Engineer: A leucine sits on a strand in the middle of this site, with charged residues close by. The target is a UPF0033 domain-containing protein from Eubacteriales, and the binder is a nanobody, numbered sequentially rather than by an antibody scheme.

The target: MARFEIEIWGEMCPIPLIKAKKKLLSMECGDILVLETEHSCTSRGIVVWAKANRYLIEEEEVANGIWHLELTKTHD

The starting binder: QLQLVESGGGLVQAGGSLRLSCTASGSTDDMGWFRQGPGKEREFVAYISSSGGDTYYADSVKGRFTISRDNAKNTLYLQMNSLKSEDTAVYYCAASGPDYSRRLVWGKGTRVTVSS

In silico complex, binder last:
């Protein structure tokens, strides 16, 4: 199980989700995608999308207004 | 306040079977099983959607493990067949809440030891 982090700081929708989708294509099942954002709407959008696509997702506010996300790629 | 309690772990010989259970204190959305073997990082084992209609497995357990859930009992199951020594691990239940809750809730784990 590998962990991959992608850079989405300062980016607004749809860019962060597009980047997440692209990275997931290169990952294997069981791998973890790590993202951080200063935009709560970006974080919520990724959470909603991940759940709709049957990925497991954890979201945590690690500092005031800073969101940390971990997405488990459960399938191809 | 959502809590998950795993049970059913134990010592079993290679080739044997074991069924794990995870009881949630309330309604859950998606659920999954993870495991952590000795000296290893936690790894994904299996996923099941809130309805039970979608399931996915790590390649290492496909064909041997079956995830299922009983939503009336708030209980998740993992049927483990054809167990191998490499399946030795602490198995963790994970769940999300029904309202797109921000956190994944984790159980404390149940230990499975597969002996040769």
């Amino acid at each position: 199980m590998a962990r991959f982090e992608i850079e989405i700081w300062g980016e607004m929708c749809p860019i962060p989700l597009i980047k997440a989708k692209k990275k997931l294509l290169s990952m294997e099942c069981g791998d973890i995608l790590v993202l951080e954002t200063e935009h709560s709407c970006t974080s919520r959008g990724i959470v909603v999308w991940a759940k709709a696509n049957r990925y497991l997702i954890e979201e945590e506010e690690v500092a005031n207004g800073i969101w940390h996300l971990e997405l488990t790629k459960t399938h191809d | 306040q959502l809590q998950l309690v795993e049970s059913g772990g134990g010592l079993v010989q290679a080739g044997g079977s074991l069924r794990l259970s995870c009881t949630a204190s309330g309604s859950t959305d998606d659920m999954g099983w993870f495991r952590q073997g000795p000296g290893k990082e936690r790894e994904f084992v299996a996923y099941i959607s809130s309805s039970g209609g979608d399931t996915y497995y790590a390649d290492s357990v496909k064909g041997r493990f079956t995830i299922s859930r009983d939503n009336a009992k708030n209980t998740l199951y993992l049927q483990m067949n054809s167990l191998k020594s490499e399946d030795t691990a602490v198995y963790y239940c994970a769940a999300s809440g029904p309202d797109y809750s921000r956190r994944l809730v984790w159980g404390k784990g149940t230990r499975v030891t597969v002996s040769s």

How do they meet?

Analyst: All structures and binding effects here are predicted by computation, and none is an experimental finding. That leucine is target Leu56, covered by binder Phe34 and Tyr47, with binder Phe44 nearby on target Gly30, Thr72 and Thr74. Binder Asp29 and Asp54 form salt bridges with target Lys51 and Arg54, respectively. The binder's CDR3 loop reaches the target's helix and the strand carrying Glu58 and Glu59. Each mutant is compared with the baseline, the best design so far.

Engineer: What is expected of S96L, G97P, R102G and L104P together?

Analyst: Binding is likely much impaired, with no reliable pose. In the baseline, binder Ser96 hydrogen-bonds to target Lys51, binder Arg102 pairs with target Glu59 through both backbone and charge, and binder Leu104 rests on target Glu58. Two prolines may distort the loop, but no single edit can be blamed.

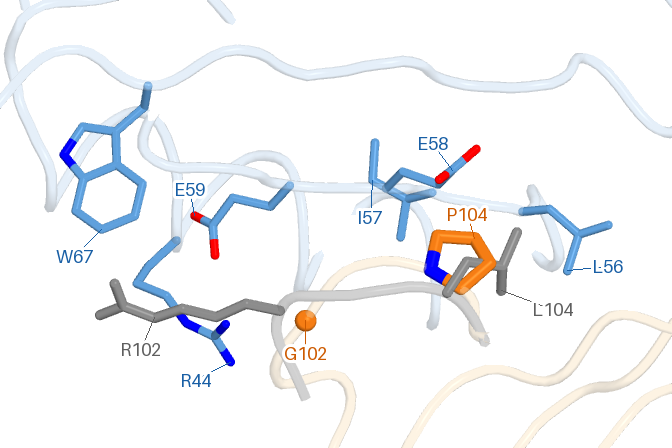
R102G and L104P overlaid on the baseline pose, with old side chains gray, new ones orange, and target residues including Glu58 and Glu59 blue. The close-ups each come from a single predicted structure, whose polar contacts are dashed; only those that persist from model to model count as bonds in the text.

Engineer: Would G53D, G97E, D99E and R102I compromise the binder's hold?

Analyst: Yes, the predicted hold is far weaker, and the pose is uncertain. Of these binder residues, only Arg102 has steady contacts beforehand. Isoleucine cannot keep its salt bridge to target Glu59, though replacing two flexible glycines could matter as much.

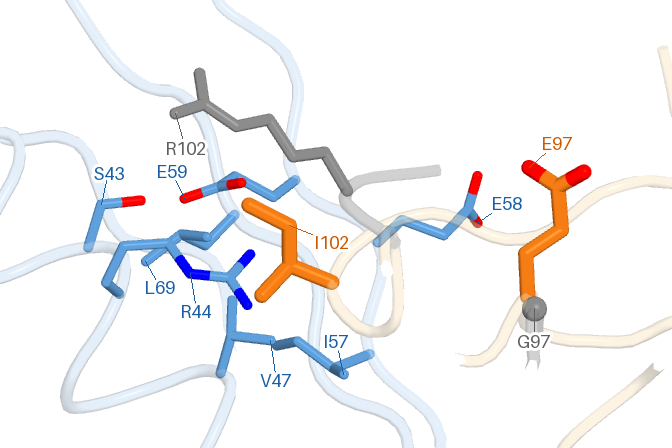
R102I and G97E overlaid on the baseline pose, near target Arg44, Val47 and Glu59.

Engineer: S101Y: keep or toss?

Analyst: Either, since predicted binding is about the same, so the baseline stays. Binder Ser101 has no steady partner, whereas tyrosine lies against target Lys51. Binder Leu104 gains target Leu56, but binder Tyr100 loses target Lys51 and binder Tyr56 loses target Arg54. The gains and losses may cancel.

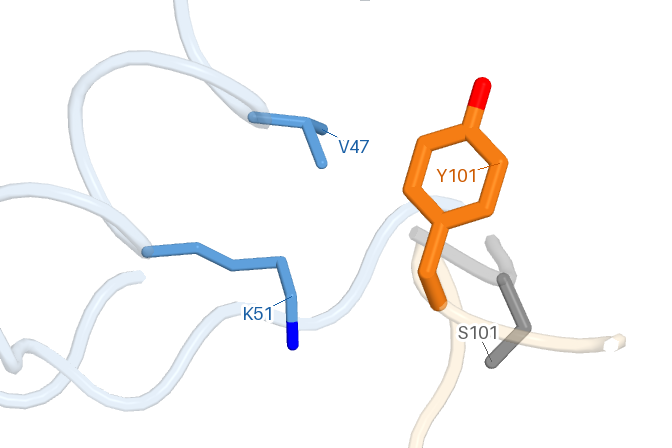
S101Y with target Val47 and Lys51.

Engineer: Is R102N tolerated without loss of affinity?

Analyst: Yes, modelled affinity is about unchanged, and the edit is not carried forward. Asparagine keeps the backbone bond to target Glu59, trades the salt bridge for a hydrogen bond and touches target Val47. It also removes a positive charge beside target Arg44, which may offset the lost bridge.

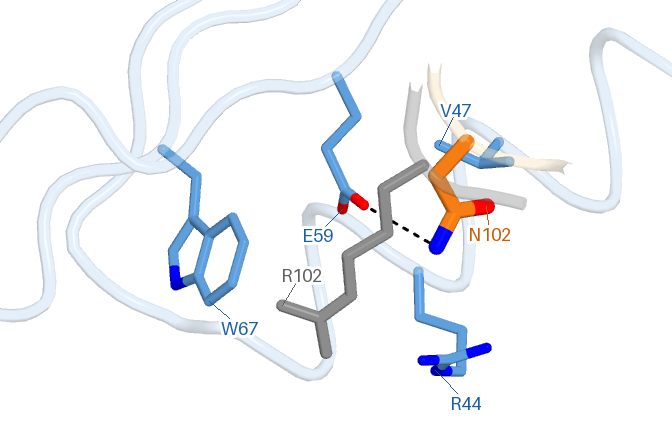
R102N with target Arg44, Val47, Glu59 and Trp67.

Engineer: How should D29L compare with the baseline?

Analyst: Binding is predicted to be weaker, and no dependable pose emerges. Binder Asp29 forms a salt bridge with target Lys51. Leucine is similar in size but uncharged, so the missing attraction is a plausible cause.

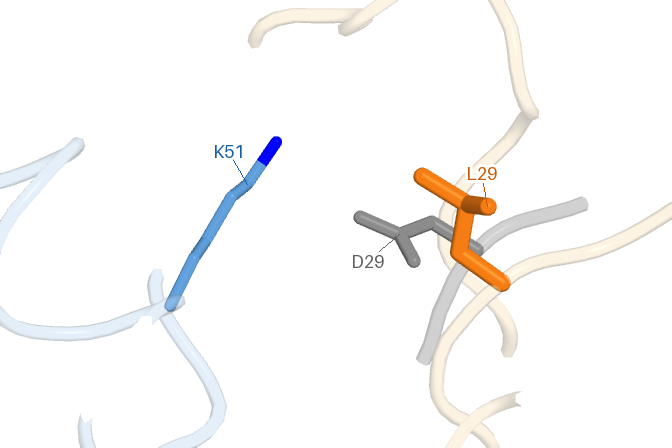
D29L with target Lys51.

Engineer: Would Y47N loosen the hold?

Analyst: Yes, severely, by prediction. Binder Tyr47 spreads across target Arg54, Leu56 and Thr74, while the mutant cannot be placed with confidence. A small polar amide probably cannot replace the ring's broad surface.

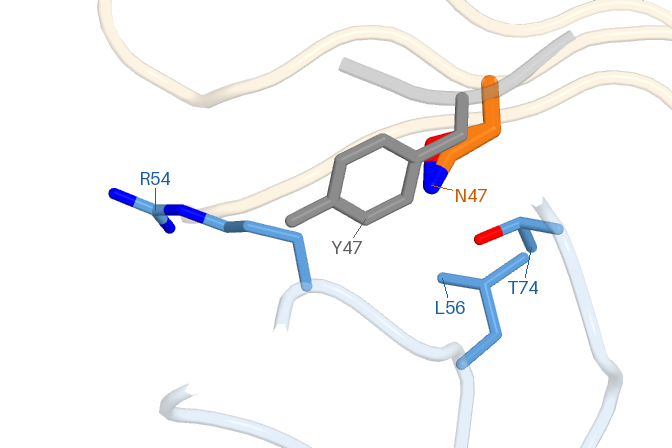
Y47N with target Arg54, Leu56 and Thr74.

Engineer: D54E, Y56S, S96Q and Y100N: keep or toss?

Analyst: Keep; predicted binding improves, and this becomes the baseline. Binder Gln96 exchanges serine's hydrogen bond to target Lys51 for one to the backbone of target Ile57, and lies against target Lys51 and Leu56. Binder Ser56 gives up tyrosine's packing on target Arg54 and His75 and bonds to the backbone of target Thr74.

Binder Glu54 and Asn100 only graze the target, losing a salt bridge and helix packing, respectively. Target Arg54 now pairs with binder Asp30 and with binder Asp29, which leaves target Lys51. The new bonds to the target's backbone may help, but the four edits share the result.

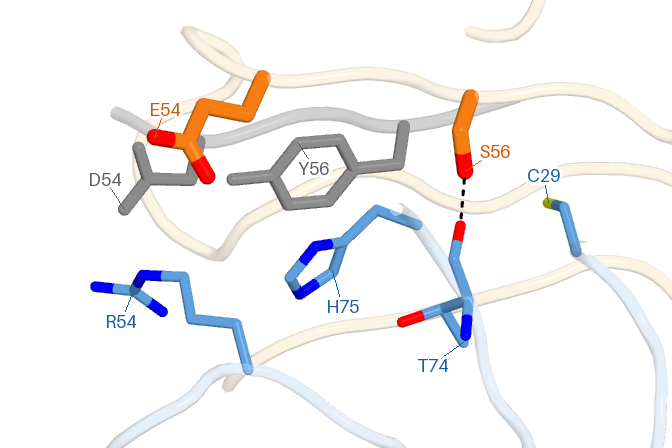
Y56S and D54E with target Arg54, Thr74 and His75.

Engineer: Is S56L tolerated?

Analyst: No, expected affinity falls sharply, leaving no trustworthy pose. Leucine lacks the hydroxyl that binder Ser56 offers the backbone of target Thr74. Size alone is a doubtful explanation, since tyrosine fits here in the starting design.

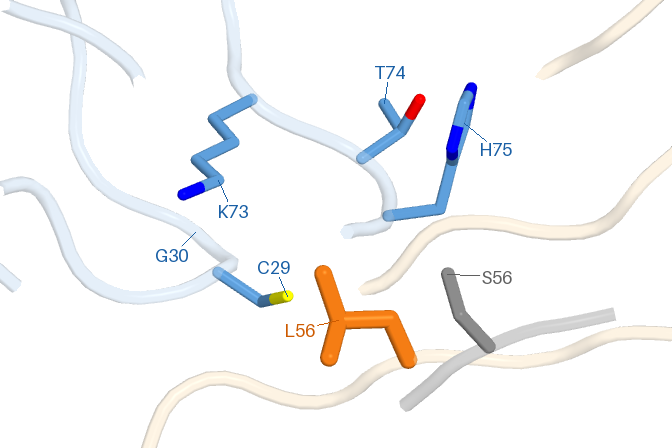
S56L with target Cys29, Thr74 and His75.

Engineer: What is the outlook for Y47N on this baseline?

Analyst: Modelled binding is impaired. Here binder Tyr47 rests only on target Thr74, and asparagine does too. Target Arg54 swaps a salt bridge with binder Asp29 for one with binder Glu54. These contacts do not clearly explain the loss.

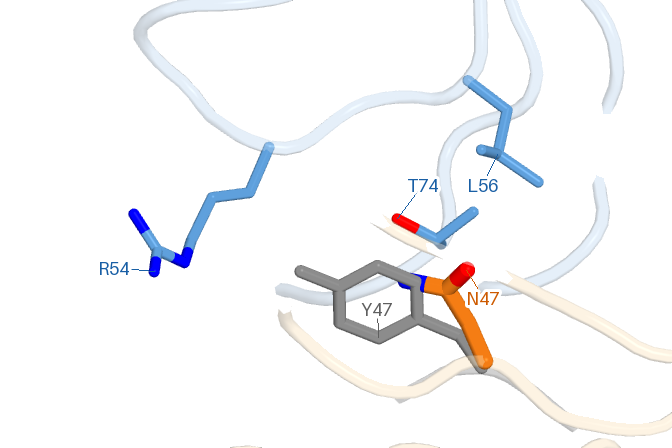
Y47N with target Arg54, Leu56 and Thr74.

Engineer: Would Y47V compromise the hold?

Analyst: Yes, it is predicted to weaken. Valine keeps target Thr74 and adds target Leu56, so lost partners do not account for it. Taken with asparagine, this suggests that binder position 47 benefits from a large aromatic ring.

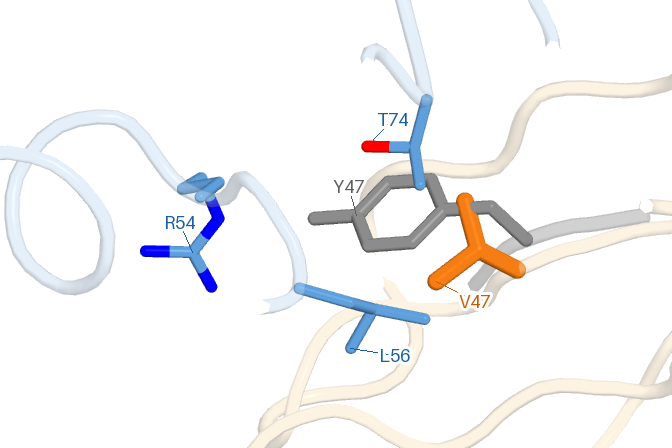
Y47V with target Arg54, Leu56 and Thr74.

Engineer: Keep or toss D30Y?

Analyst: Toss; computed binding is far worse, with no settled pose. Binder Asp30 forms a salt bridge with target Arg54. Tyrosine removes the charge and adds bulk, and either could be responsible.

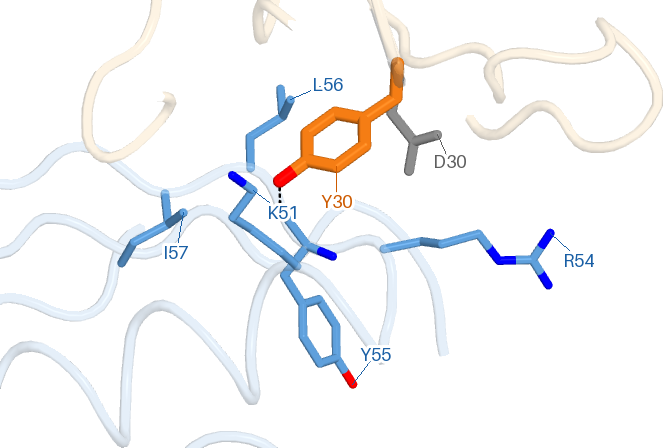
D30Y with target Lys51, Arg54 and Tyr55.

Engineer: Are S49Q, S56E, S101W and R102E tolerated together?

Analyst: No, predicted affinity drops steeply, and the new contacts cannot be read reliably. In the baseline, binder Ser49 touches target Arg54, binder Ser56 bonds to target Thr74, and the backbone of binder Ser101 bonds to target Lys51. R102E would turn the salt bridge with target Glu59 into repulsion, but its share cannot be separated from that of three enlarged serines.

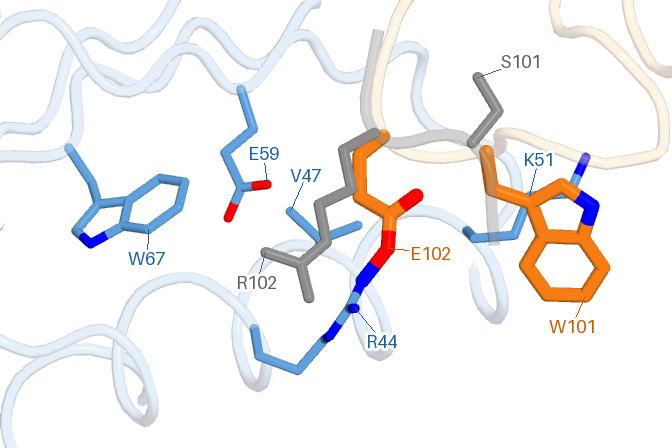
R102E and S101W with target Arg44, Lys51 and Glu59.

Engineer: What is expected of L104Y?

Analyst: Binding is likely far weaker, and the model finds no convincing pose. Binder Leu104 fits against target Leu56 and Glu58. A longer, rigid ring may not fit that space along the strand.

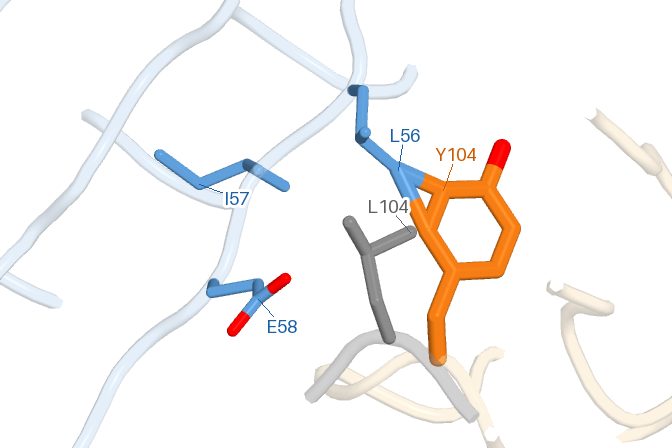
L104Y with target Leu56, Ile57 and Glu58.

Engineer: Would S56Y, Q96S, R102T and L104R weaken the hold?

Analyst: Yes, greatly, according to the prediction, and the pose is unresolved. The first two restore starting residues, removing the side chains that bond to the backbones of target Thr74 and Ile57. The others remove the salt bridge to target Glu59 and put a charge beside target Leu56. Any of them could contribute.

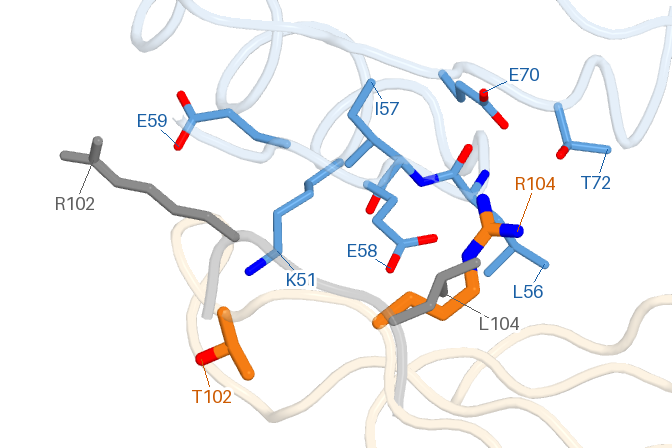
R102T and L104R overlaid on the baseline pose, near target Leu56, Glu58 and Glu59.

Engineer: R102G alone: keep or toss?

Analyst: Keep; modelled binding improves, making this the baseline. Glycine loses arginine's packing and salt bridge but retains the backbone bond to target Glu59, and the like charge beside target Arg44 is gone. The backbones of binder Asn100 and Gly97 gain bonds to target Arg44 and Lys51, respectively.

Asparagine also removes the charge, without benefit on the starting design, so glycine's flexibility may matter too. R102G is also in the first mutant, which shows how little a group's result says about one member.

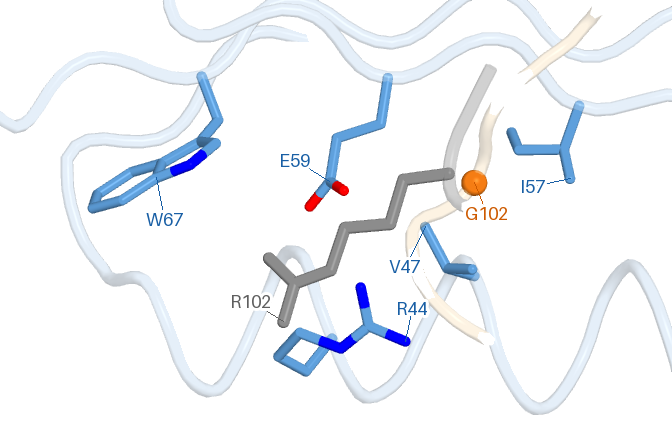
R102G with target Arg44, Val47 and Glu59.

Engineer: Is S101Y tolerated on this baseline?

Analyst: Yes, and predicted affinity even improves, so it joins the baseline. Binder Ser101 only brushes target Arg44 and Val47. Tyrosine settles among target Val47, Ala50, Lys51 and Ile57, between helix and strand, and bonds to the backbone of target Tyr55. Binder Asp29 regains target Lys51 and binder Tyr47 regains target Arg54 and Leu56, though binder Asp30 loses its salt bridge.

The same edit is neutral on the starting design, so the intervening edits probably let the ring reach this groove.

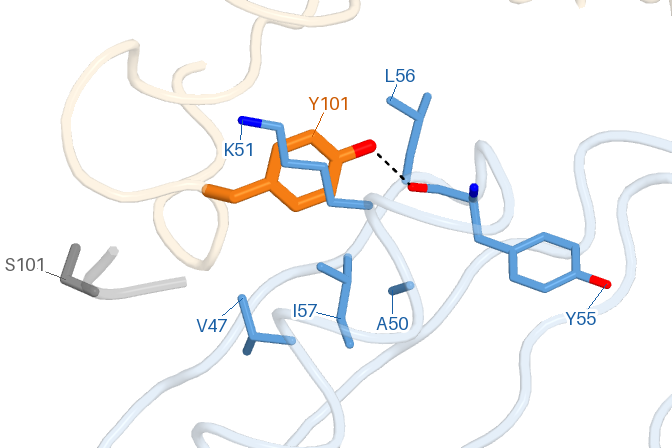
S101Y with the old binder overlaid on the new pose, near target Val47, Ala50, Lys51, Tyr55 and Ile57.

Engineer: How should Q96R fare?

Analyst: Expected binding is much poorer, without a credible pose. Binder Gln96 lies on target Leu56 and bonds to the backbone of target Ile57. Arginine is longer and cannot accept a hydrogen bond as the amide can, and nearby target Lys51 may repel it.

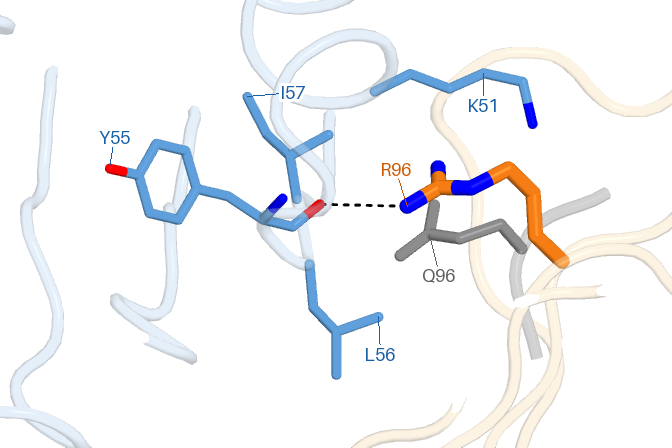
Q96R with target Lys51, Leu56 and Ile57.

Engineer: Would G32F compromise the hold?

Analyst: Yes, the computed loss is large, and the binder has no clear placement. Binder Gly32 makes only slight contact with target Leu56. Its lack of a side chain probably leaves room that a phenyl ring would crowd.

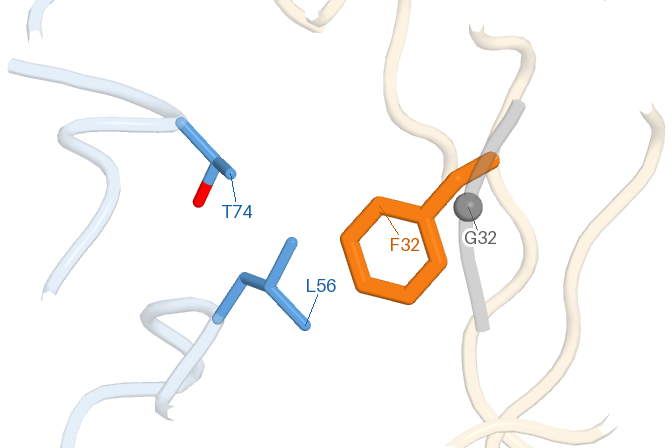
G32F with target Leu56 and Thr74.

Engineer: Y101W: keep or toss?

Analyst: Toss; predicted binding worsens. Tryptophan leans on target Arg44, giving up tyrosine's groove and its bond to target Tyr55. Binder Asp29 and Tyr47 lose their regained contacts, although binder Asp30 recovers its salt bridge. The groove seems to suit tyrosine's size and hydroxyl better.

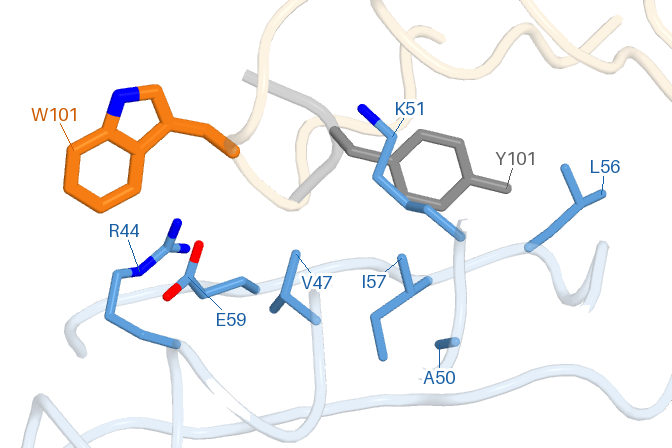
Y101W with target Arg44, Val47, Ala50, Lys51 and Ile57.

Engineer: Which design is best overall?

Analyst: The one carrying D54E, Y56S, S96Q, Y100N, S101Y and R102G. It is predicted to bind far better than the start, with a confidently modelled interface.

Its sequence: QLQLVESGGGLVQAGGSLRLSCTASGSTDDMGWFRQGPGKEREFVAYISSSGGETSYADSVKGRFTISRDNAKNTLYLQMNSLKSEDTAVYYCAAQGPDNYGRLVWGKGTRVTVSS

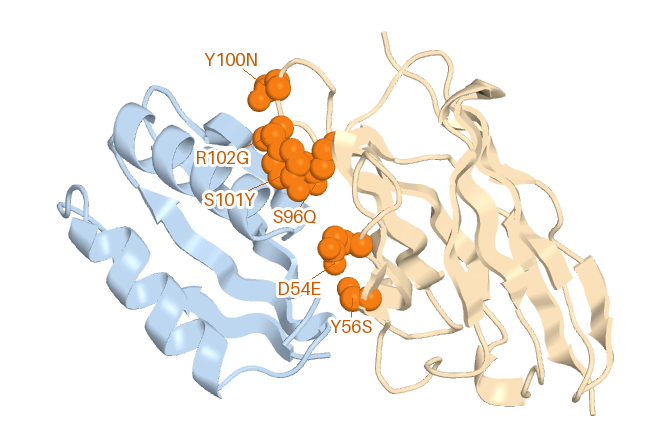
The final complex, with the target pale blue, the binder pale orange and side chains that differ from the start as orange spheres.

Engineer: What does this target want from a binder?

Analyst: The predictions favor an aromatic face, binder Phe34, Phe44 and Tyr47, over target Leu56, Thr72 and Thr74. Only Tyr47 is varied among these, and both smaller replacements do worse. Beside that face, they favor binder Gly32 and Leu104 over bulky rings.

They also favor hydrogen bonds to the target's backbone, from a small hydroxyl at binder position 56, an amide at 96 and a tyrosine at 101 that fills the groove between helix and strand. At binder position 102, glycine keeps the backbone pairing with target Glu59 without putting a positive charge beside target Arg44. Acidic residues at binder positions 29 and 30 suit target Lys51 and Arg54, though only Asp29 keeps a salt bridge in the final model.

The predictions argue against removing those acids, and against leucine at binder position 56, arginine at 96 and tryptophan at 101.